Target, a DUF2785 domain-containing protein from Streptococcus oralis (possibly a single domain of it): QYGWVHAFAHGADLLTEVVCHPDFPKNRNHEVFDVLGQLFKRITIRFTNDEDWRLARVLYEPILQGKLDQEQVASWVKTIDFPIEEREDFYKFSNFRSCLLEVYIQLDQRNSLQNDLKEAIQSFQY

Starting binder, a 93-residue minibinder: SRREAVARIVEEEIEKLRGVTVMRDVRRVLGNVASRVPKDSEDIRAALDDLFKVMLGLAASILEEPGSFESEEDIVDFIKERLEEALEEIEAQ

The site was largely helical. The target offered a nonpolar stretch including Trp4, Phe8, Leu14, Val18 and Leu39, a loop from His21 to Pro25, and charges at Glu17, Asp23, Arg28 and Arg42. The binder met it with helices 2, 3 and 4 and their connecting loops.

All structures and binding effects here were inferred by computation, not observed. Swapped residues always belong to the binder, and the residues they touch to the target.

## Design 1: positions 49, 50, 93

The swaps were Asp49→Ser, Asp50→Thr and Gln93→Pro. Only Asp49 reached the target, grazing Pro25 and Arg28. The design ranked higher than the start and became the current lead, with all three swaps kept. Ser49 hydrogen-bonded to Arg28, including through backbone, while binder Met23 moved from target His10 toward Asp13 and Glu17. The small hydroxyl side chain may have allowed a closer approach.

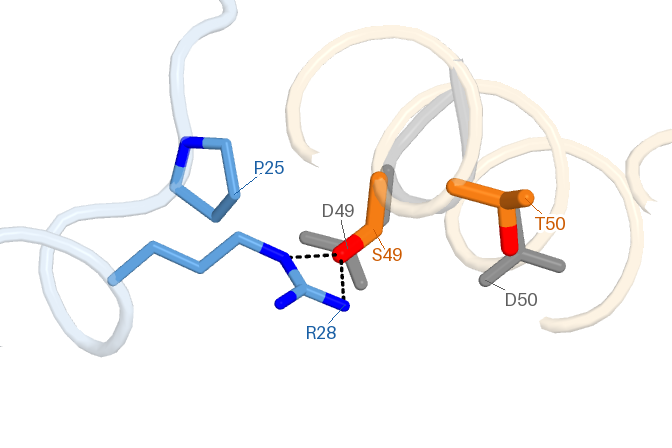
Asp49→Ser and Asp50→Thr near target Pro25 and Arg28, with old side chains gray, new ones orange and target residues blue. In every panel, a dashed line is a polar contact in that particular model; a bond that most other predictions lack is treated as absent in the text.

## Design 2: positions 49, 53, 67, 69

Ser49→Tyr and Lys53→Glu changed two partners of target Arg28, while Gly67→Leu and Phe69→Trp altered loop residues that brushed Trp4 and rested on Ala7, respectively. The design ranked far lower. Glu53 formed a salt bridge with Arg28, Leu67 met Trp4, and Trp69 made a backbone hydrogen bond with Gly3. Tyr49 leaned on Pro25 and lacked serine's hydrogen bonds, a loss that may have outweighed those gains.

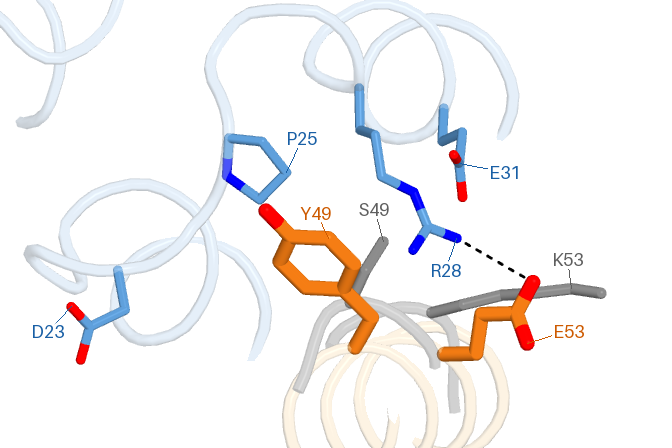
Ser49→Tyr and Lys53→Glu near target Pro25 and Arg28.

## Design 3: positions 23, 52, 53, 71

This design combined Met23→Ala, Phe52→Tyr, Lys53→Tyr and Ser71→Val. Met23 had covered target Asp13, Leu14 and Glu17; Phe52 the His21 loop; and Lys53 Arg28. Ser71 had skimmed Tyr2. It was a much poorer predicted binder, with no reliable placement. Alanine's short reach and crowding between two tyrosines were both plausible causes.

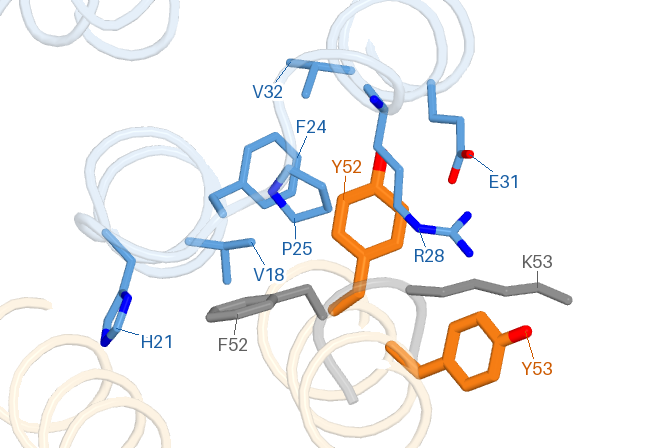
Phe52→Tyr and Lys53→Tyr, overlaid on the earlier pose, near target His21, Phe24 and Arg28.

## Design 4: positions 39, 64, 72

Lys39→Leu, Glu64→Asn and Glu72→Lys replaced residues that salt-bridged target Asp23, lay against Arg42, and touched Tyr2 and His10, respectively. The design came out far behind in the prediction. Its position on the target was uncertain, perhaps because two complementary charges had been removed and a third charge reversed.

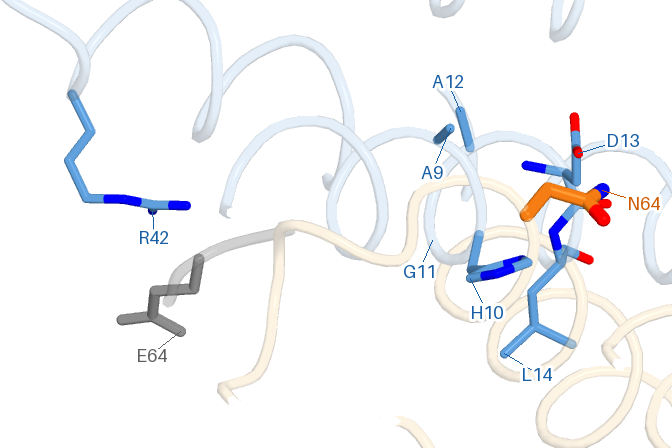
Glu64→Asn, overlaid on the earlier pose, with target Arg42 and Ala9 through Leu14.

## Design 5: positions 22, 26, 55

Val22→Asn, Val26→Met and Met55→Phe changed the partners of target His10, Leu14 and Val18, in that order. The result was greatly inferior by the score, and no dependable complex emerged. Added polarity at 22 or added bulk at 26 and 55 could have spoiled the close packing.

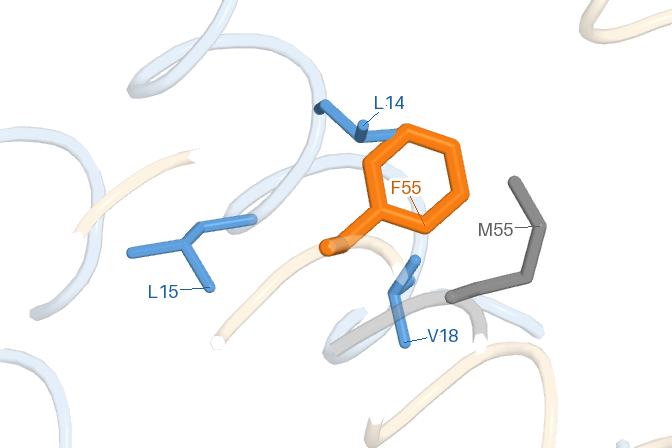
Met55→Phe, overlaid on the earlier pose, near target Leu14, Leu15 and Val18.

## Design 6: positions 22, 30, 60

The swaps were Val22→Thr, Leu30→Thr and Ala60→Phe. Val22 had touched target His10, Leu30 had packed and backbone-bonded with His21, and Ala60 had met Val35. This design ranked much lower. Phe60 reached Gln38 as well as Val35, but neither threonine kept a steady contact, suggesting that helix 2 had loosened its hold.

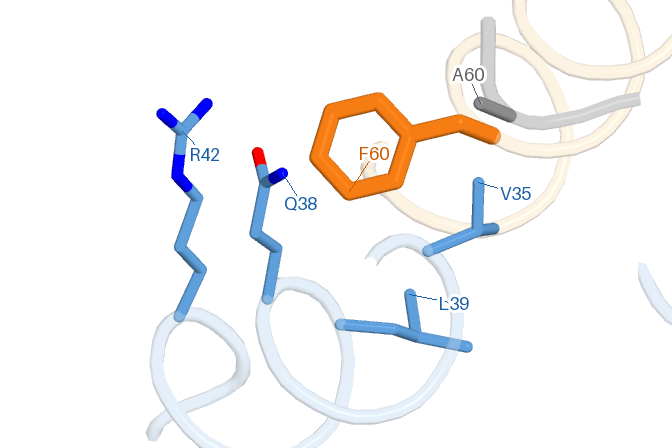
Ala60→Phe near target Val35 and Gln38.

## Design 7: positions 23, 30, 59

Met23→Arg and Leu30→Gly altered helix 2 where it met target Asp13, Leu14, Glu17 and His21. Ala59→Tyr enlarged a residue nestled against Leu14 and Leu15. The design fell far behind in the prediction and could not be placed confidently. Tyrosine may not have fitted alanine's space, and glycine both removes packing and tends to weaken helices.

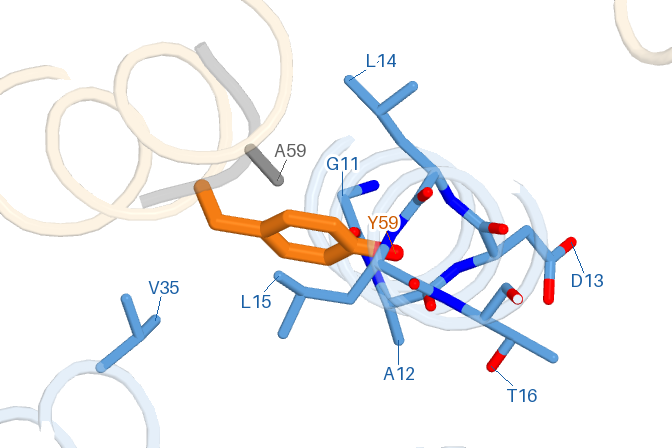
Ala59→Tyr, overlaid on the earlier pose, near target Leu14 and Leu15.

## Design 8: positions 52, 53, 56

Phe52→Tyr, Lys53→Glu and Leu56→His reworked helix 3, where the old residues touched, in turn, the target's His21 loop, Arg28, and Val18, Phe24 and Val32. A far poorer predicted binder resulted. Tyr52 hydrogen-bonded to His21 and Glu53 salt-bridged Arg28, but Tyr52 lost Pro25, and His56 left Phe24 and Val32 for Leu15 and Glu31. New polar bonds apparently did not repay the disturbed nonpolar packing.

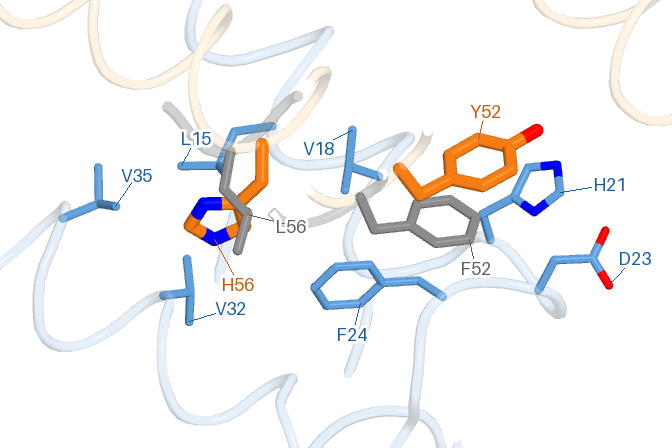
Leu56→His and Phe52→Tyr near target Val18, His21 and Phe24.

## Design 9: positions 22, 30, 62, 64

Val22→Thr, Leu30→Lys, Ile62→Gln and Glu64→Gln changed residues touching target His10, His21, Gly11 and Arg42, respectively. The design was far inferior by the score and had no trustworthy pose. Making three hydrophobic contact residues more polar probably reduced the benefit of burying them.

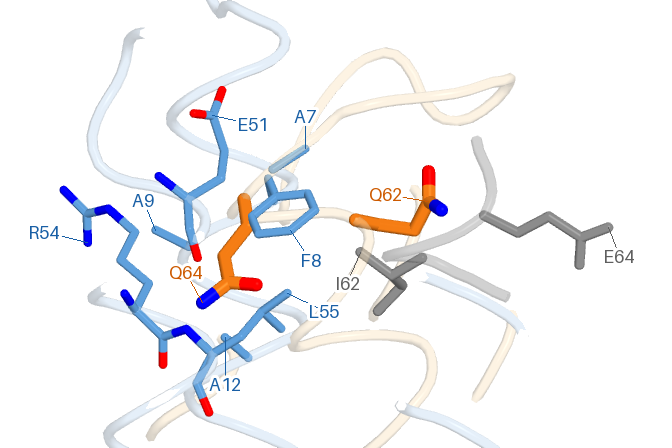
Ile62→Gln and Glu64→Gln, overlaid on the earlier pose, near target Ala7, Phe8 and Leu55.

## Design 10: positions 56, 63, 75

Here the swaps were Leu56→Asp, Leu63→Arg and Ile75→Met. Leu56 had covered target Val18, Phe24 and Val32; Leu63 a pocket including Phe8, Leu39 and Leu55; and Ile75 Tyr2, Ala7 and His10. The design ranked far lower, without a convincing complex. Burying charges in two oily patches was the likeliest cost.

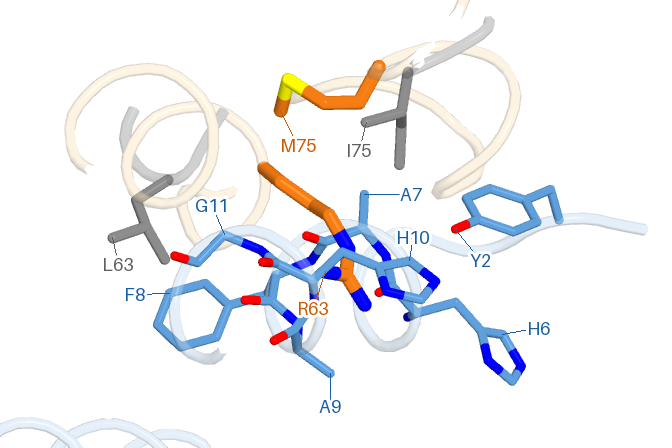
Leu63→Arg and Ile75→Met, overlaid on the earlier pose, near target Tyr2, Phe8 and His10.

## Design 11: positions 11, 25, 70, 91

Of the residues changed by Glu11→Gln, Asp25→Ala, Glu70→Gly and Glu91→Lys, only Glu70 approached the target, faintly touching Tyr2. The design came out ahead in the prediction and became the current lead. The swapped positions gained no contacts, though binder Val26 reached Glu17 and Leu30 reached Val18. Removing four negative charges may have eased repulsion from the target's acidic residues.

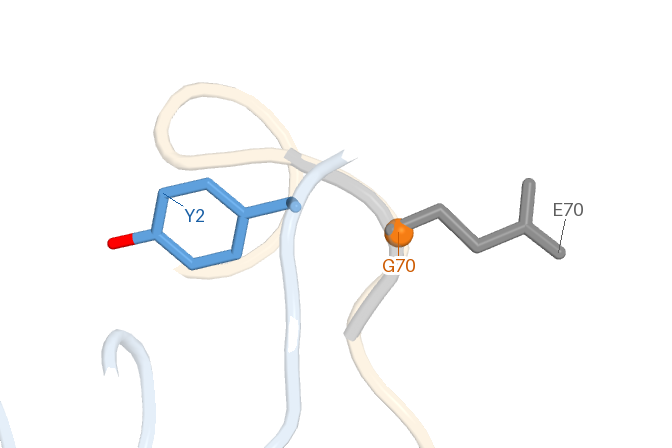
Glu70→Gly beside target Tyr2.

## Design 12: positions 34, 43, 84

Ala34→Thr replaced a residue just short of packing on target His21 and Asp23, while Asp43→Glu and Glu84→Arg had no steady partners. This was a better predicted binder and took over as the current lead. Thr34 rested on both loop residues and binder Met23 gained Leu14, although Leu30 lost its hydrogen bond. Threonine may have filled a small gap, but the accompanying swaps could also have contributed.

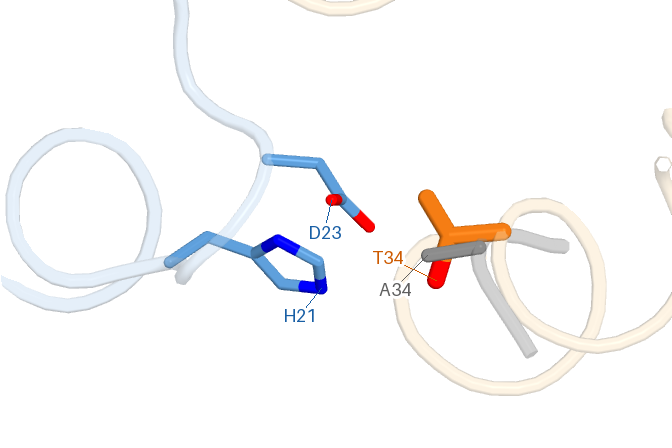
Ala34→Thr beside target His21 and Asp23.

## Design 13: positions 56, 63, 66, 69

Leu56→Met and Leu63→Phe changed the leucines at the target's Phe24 patch and Phe8 pocket. Pro66→Lys and Phe69→Leu replaced residues that covered Trp4, Ala7 and Phe8 and grazed Tyr2 and Ala7, respectively. The design ranked lower. Phe63 kept the pocket and added Val35, but Met56 lost Val18 and Val32, Lys66 only brushed Trp4, and Leu69 held nothing steadily. Retaining hydrophobic residues at 56 and 63 may have limited the damage.

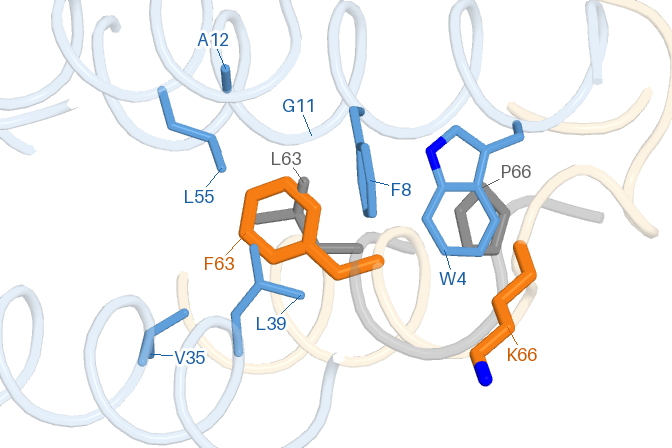
Leu63→Phe and Pro66→Lys near target Trp4, Phe8 and Leu39.

## Design 14: positions 34, 64, 65, 75

The swaps were Thr34→Gln, Glu64→Gln, Glu65→Met and Ile75→Asn. Thr34 had touched target His21 and Asp23, Glu64 Arg42, and Ile75 the Tyr2 patch; Glu65 had no steady partner. The design came out far behind in the prediction. Gln64 stayed on Arg42, but Gln34 moved to Pro22 and Asn75 lost contact, probably weakening both ends of the interface.

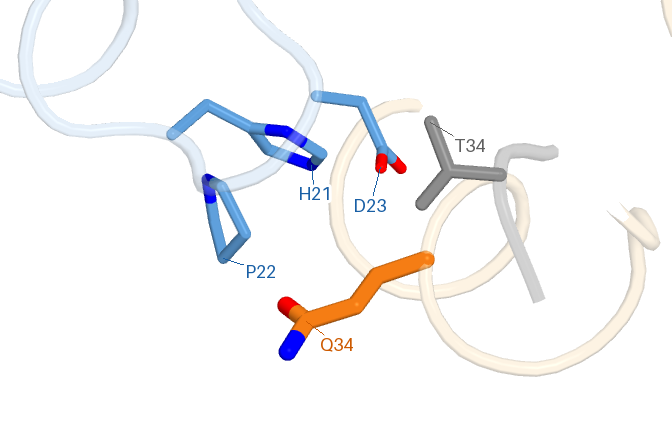
Thr34→Gln near target His21, Pro22 and Asp23.

## Design 15: positions 40, 70, 93

Asp40→Glu accompanied two reversions, Gly70→Glu and Pro93→Gln. Only Gly70 had even grazed the target, at Tyr2. The result was inferior by the score. None of the new residues made steady contact, and binder Phe69 regained Ala7, so contacts did not explain the decline. The restored negative charge may have mattered.

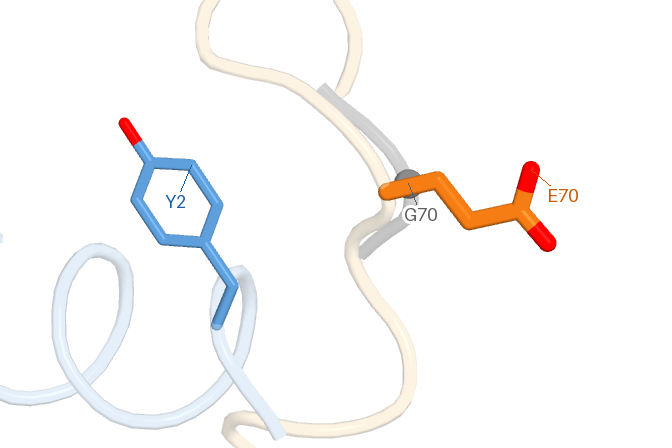
Gly70→Glu near target Tyr2.

## Design 16: positions 26, 27, 63, 66

Val26→Lys and Arg27→Lys changed residues at target Leu14 and Glu17, including arginine's salt bridge to the latter. Leu63→Tyr and Pro66→Ile changed those around Phe8. The design was a much poorer predicted binder, and its pose remained unresolved. Placing a charge against Leu14 or a hydroxyl in the pocket may have been costly.

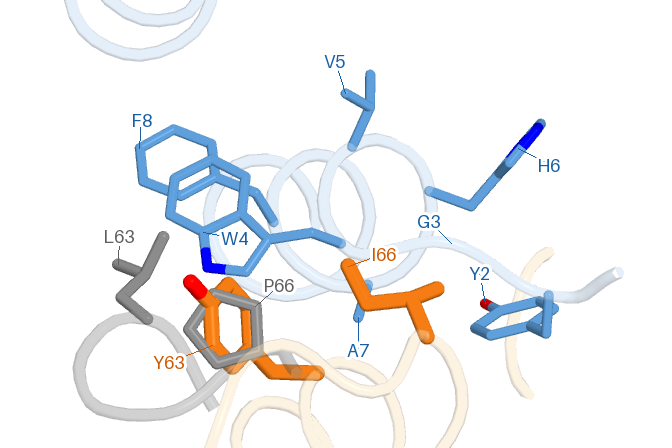
Leu63→Tyr and Pro66→Ile, overlaid on the earlier pose, near target Trp4, Ala7 and Phe8.

## Design 17: positions 30, 52, 69, 72

Leu30→Ile and Phe52→Ala altered residues on target Val18 and the His21 loop, while Phe69→Leu and Glu72→Phe altered two near Tyr2. The design ranked far lower, with no assured placement. Alanine probably left uncovered the loop that phenylalanine had spanned.

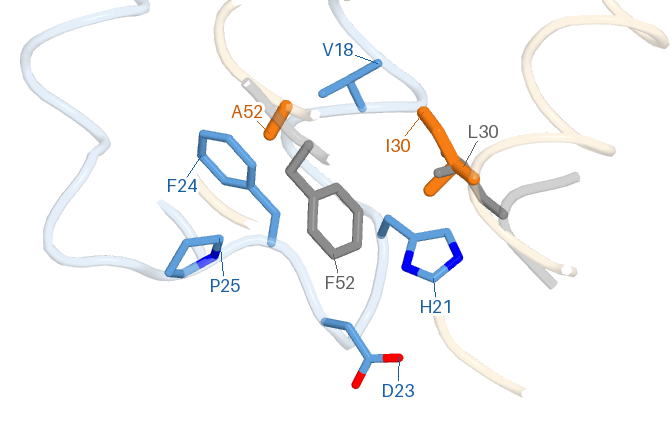
Phe52→Ala and Leu30→Ile near target Val18, His21 and Phe24.

## Design 18: positions 63, 66, 75

Leu63→Val, Pro66→Ser and Ile75→Ser changed residues in the target's Phe8 pocket, on Trp4 and at the Tyr2 patch, respectively. The design was greatly inferior by the score. Val63 lost Ala12 and Leu55, Ser66 lost Trp4, and Ser75 had no steady partner. The smaller side chains apparently left this region underpacked.

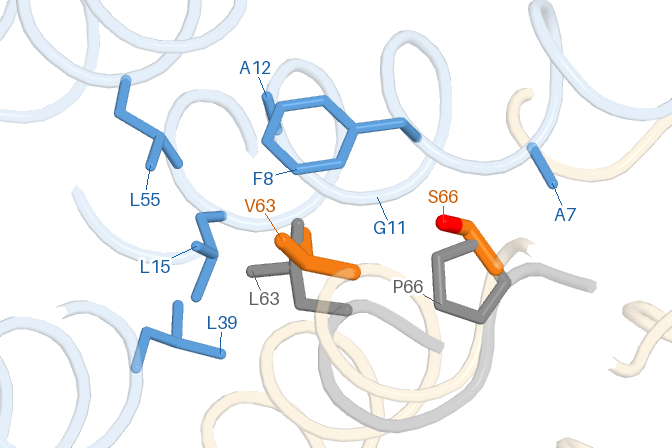
Leu63→Val and Pro66→Ser near target Ala7, Phe8 and Leu55.

## What the target wanted

Design 12, carrying the swaps of Designs 1 and 11 with its own, was the best overall. It ranked far higher than the start and had a confidently predicted interface.

Final binder: SRREAVARIVQEEIEKLRGVTVMRAVRRVLGNVTSRVPKDSEEIRAALSTLFKVMLGLAASILEEPGSFGSEEDIVDFIKERLREALEEIKAP

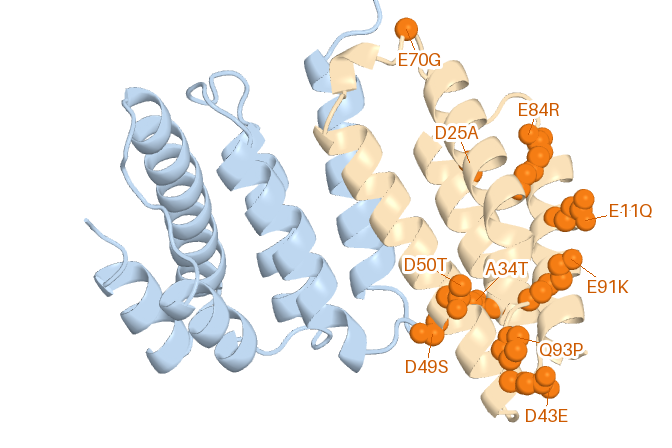
The final complex, with the target pale blue, the binder pale orange and side chains differing from the start as orange spheres.

The predictions favored a well-fitted hydrophobic center, although grouped swaps left individual contributions uncertain. Binder Phe52 spanned the target's His21 loop, Leu56 covered Val18 and Phe24, and Leu63 filled the Phe8 pocket, with small alanines at 59 and 60. Pro66 and Ile75 covered the target's N-terminal end, while Val22, Met23, Val26 and Leu30 supplied nonpolar packing along helix 2.

At the rim, the predictions favored small hydroxyl residues, with binder Ser49 at target Arg28 and Thr34 at His21 and Asp23. They also favored complementary charges (Arg27 at Glu17, Lys39 at Asp23, Glu64 at Arg42) and perhaps a less acidic binder surface. They disfavored burying polar groups, shrinking the hydrophobic anchors, enlarging the alanines, and trading established packing for new hydrogen bonds or salt bridges.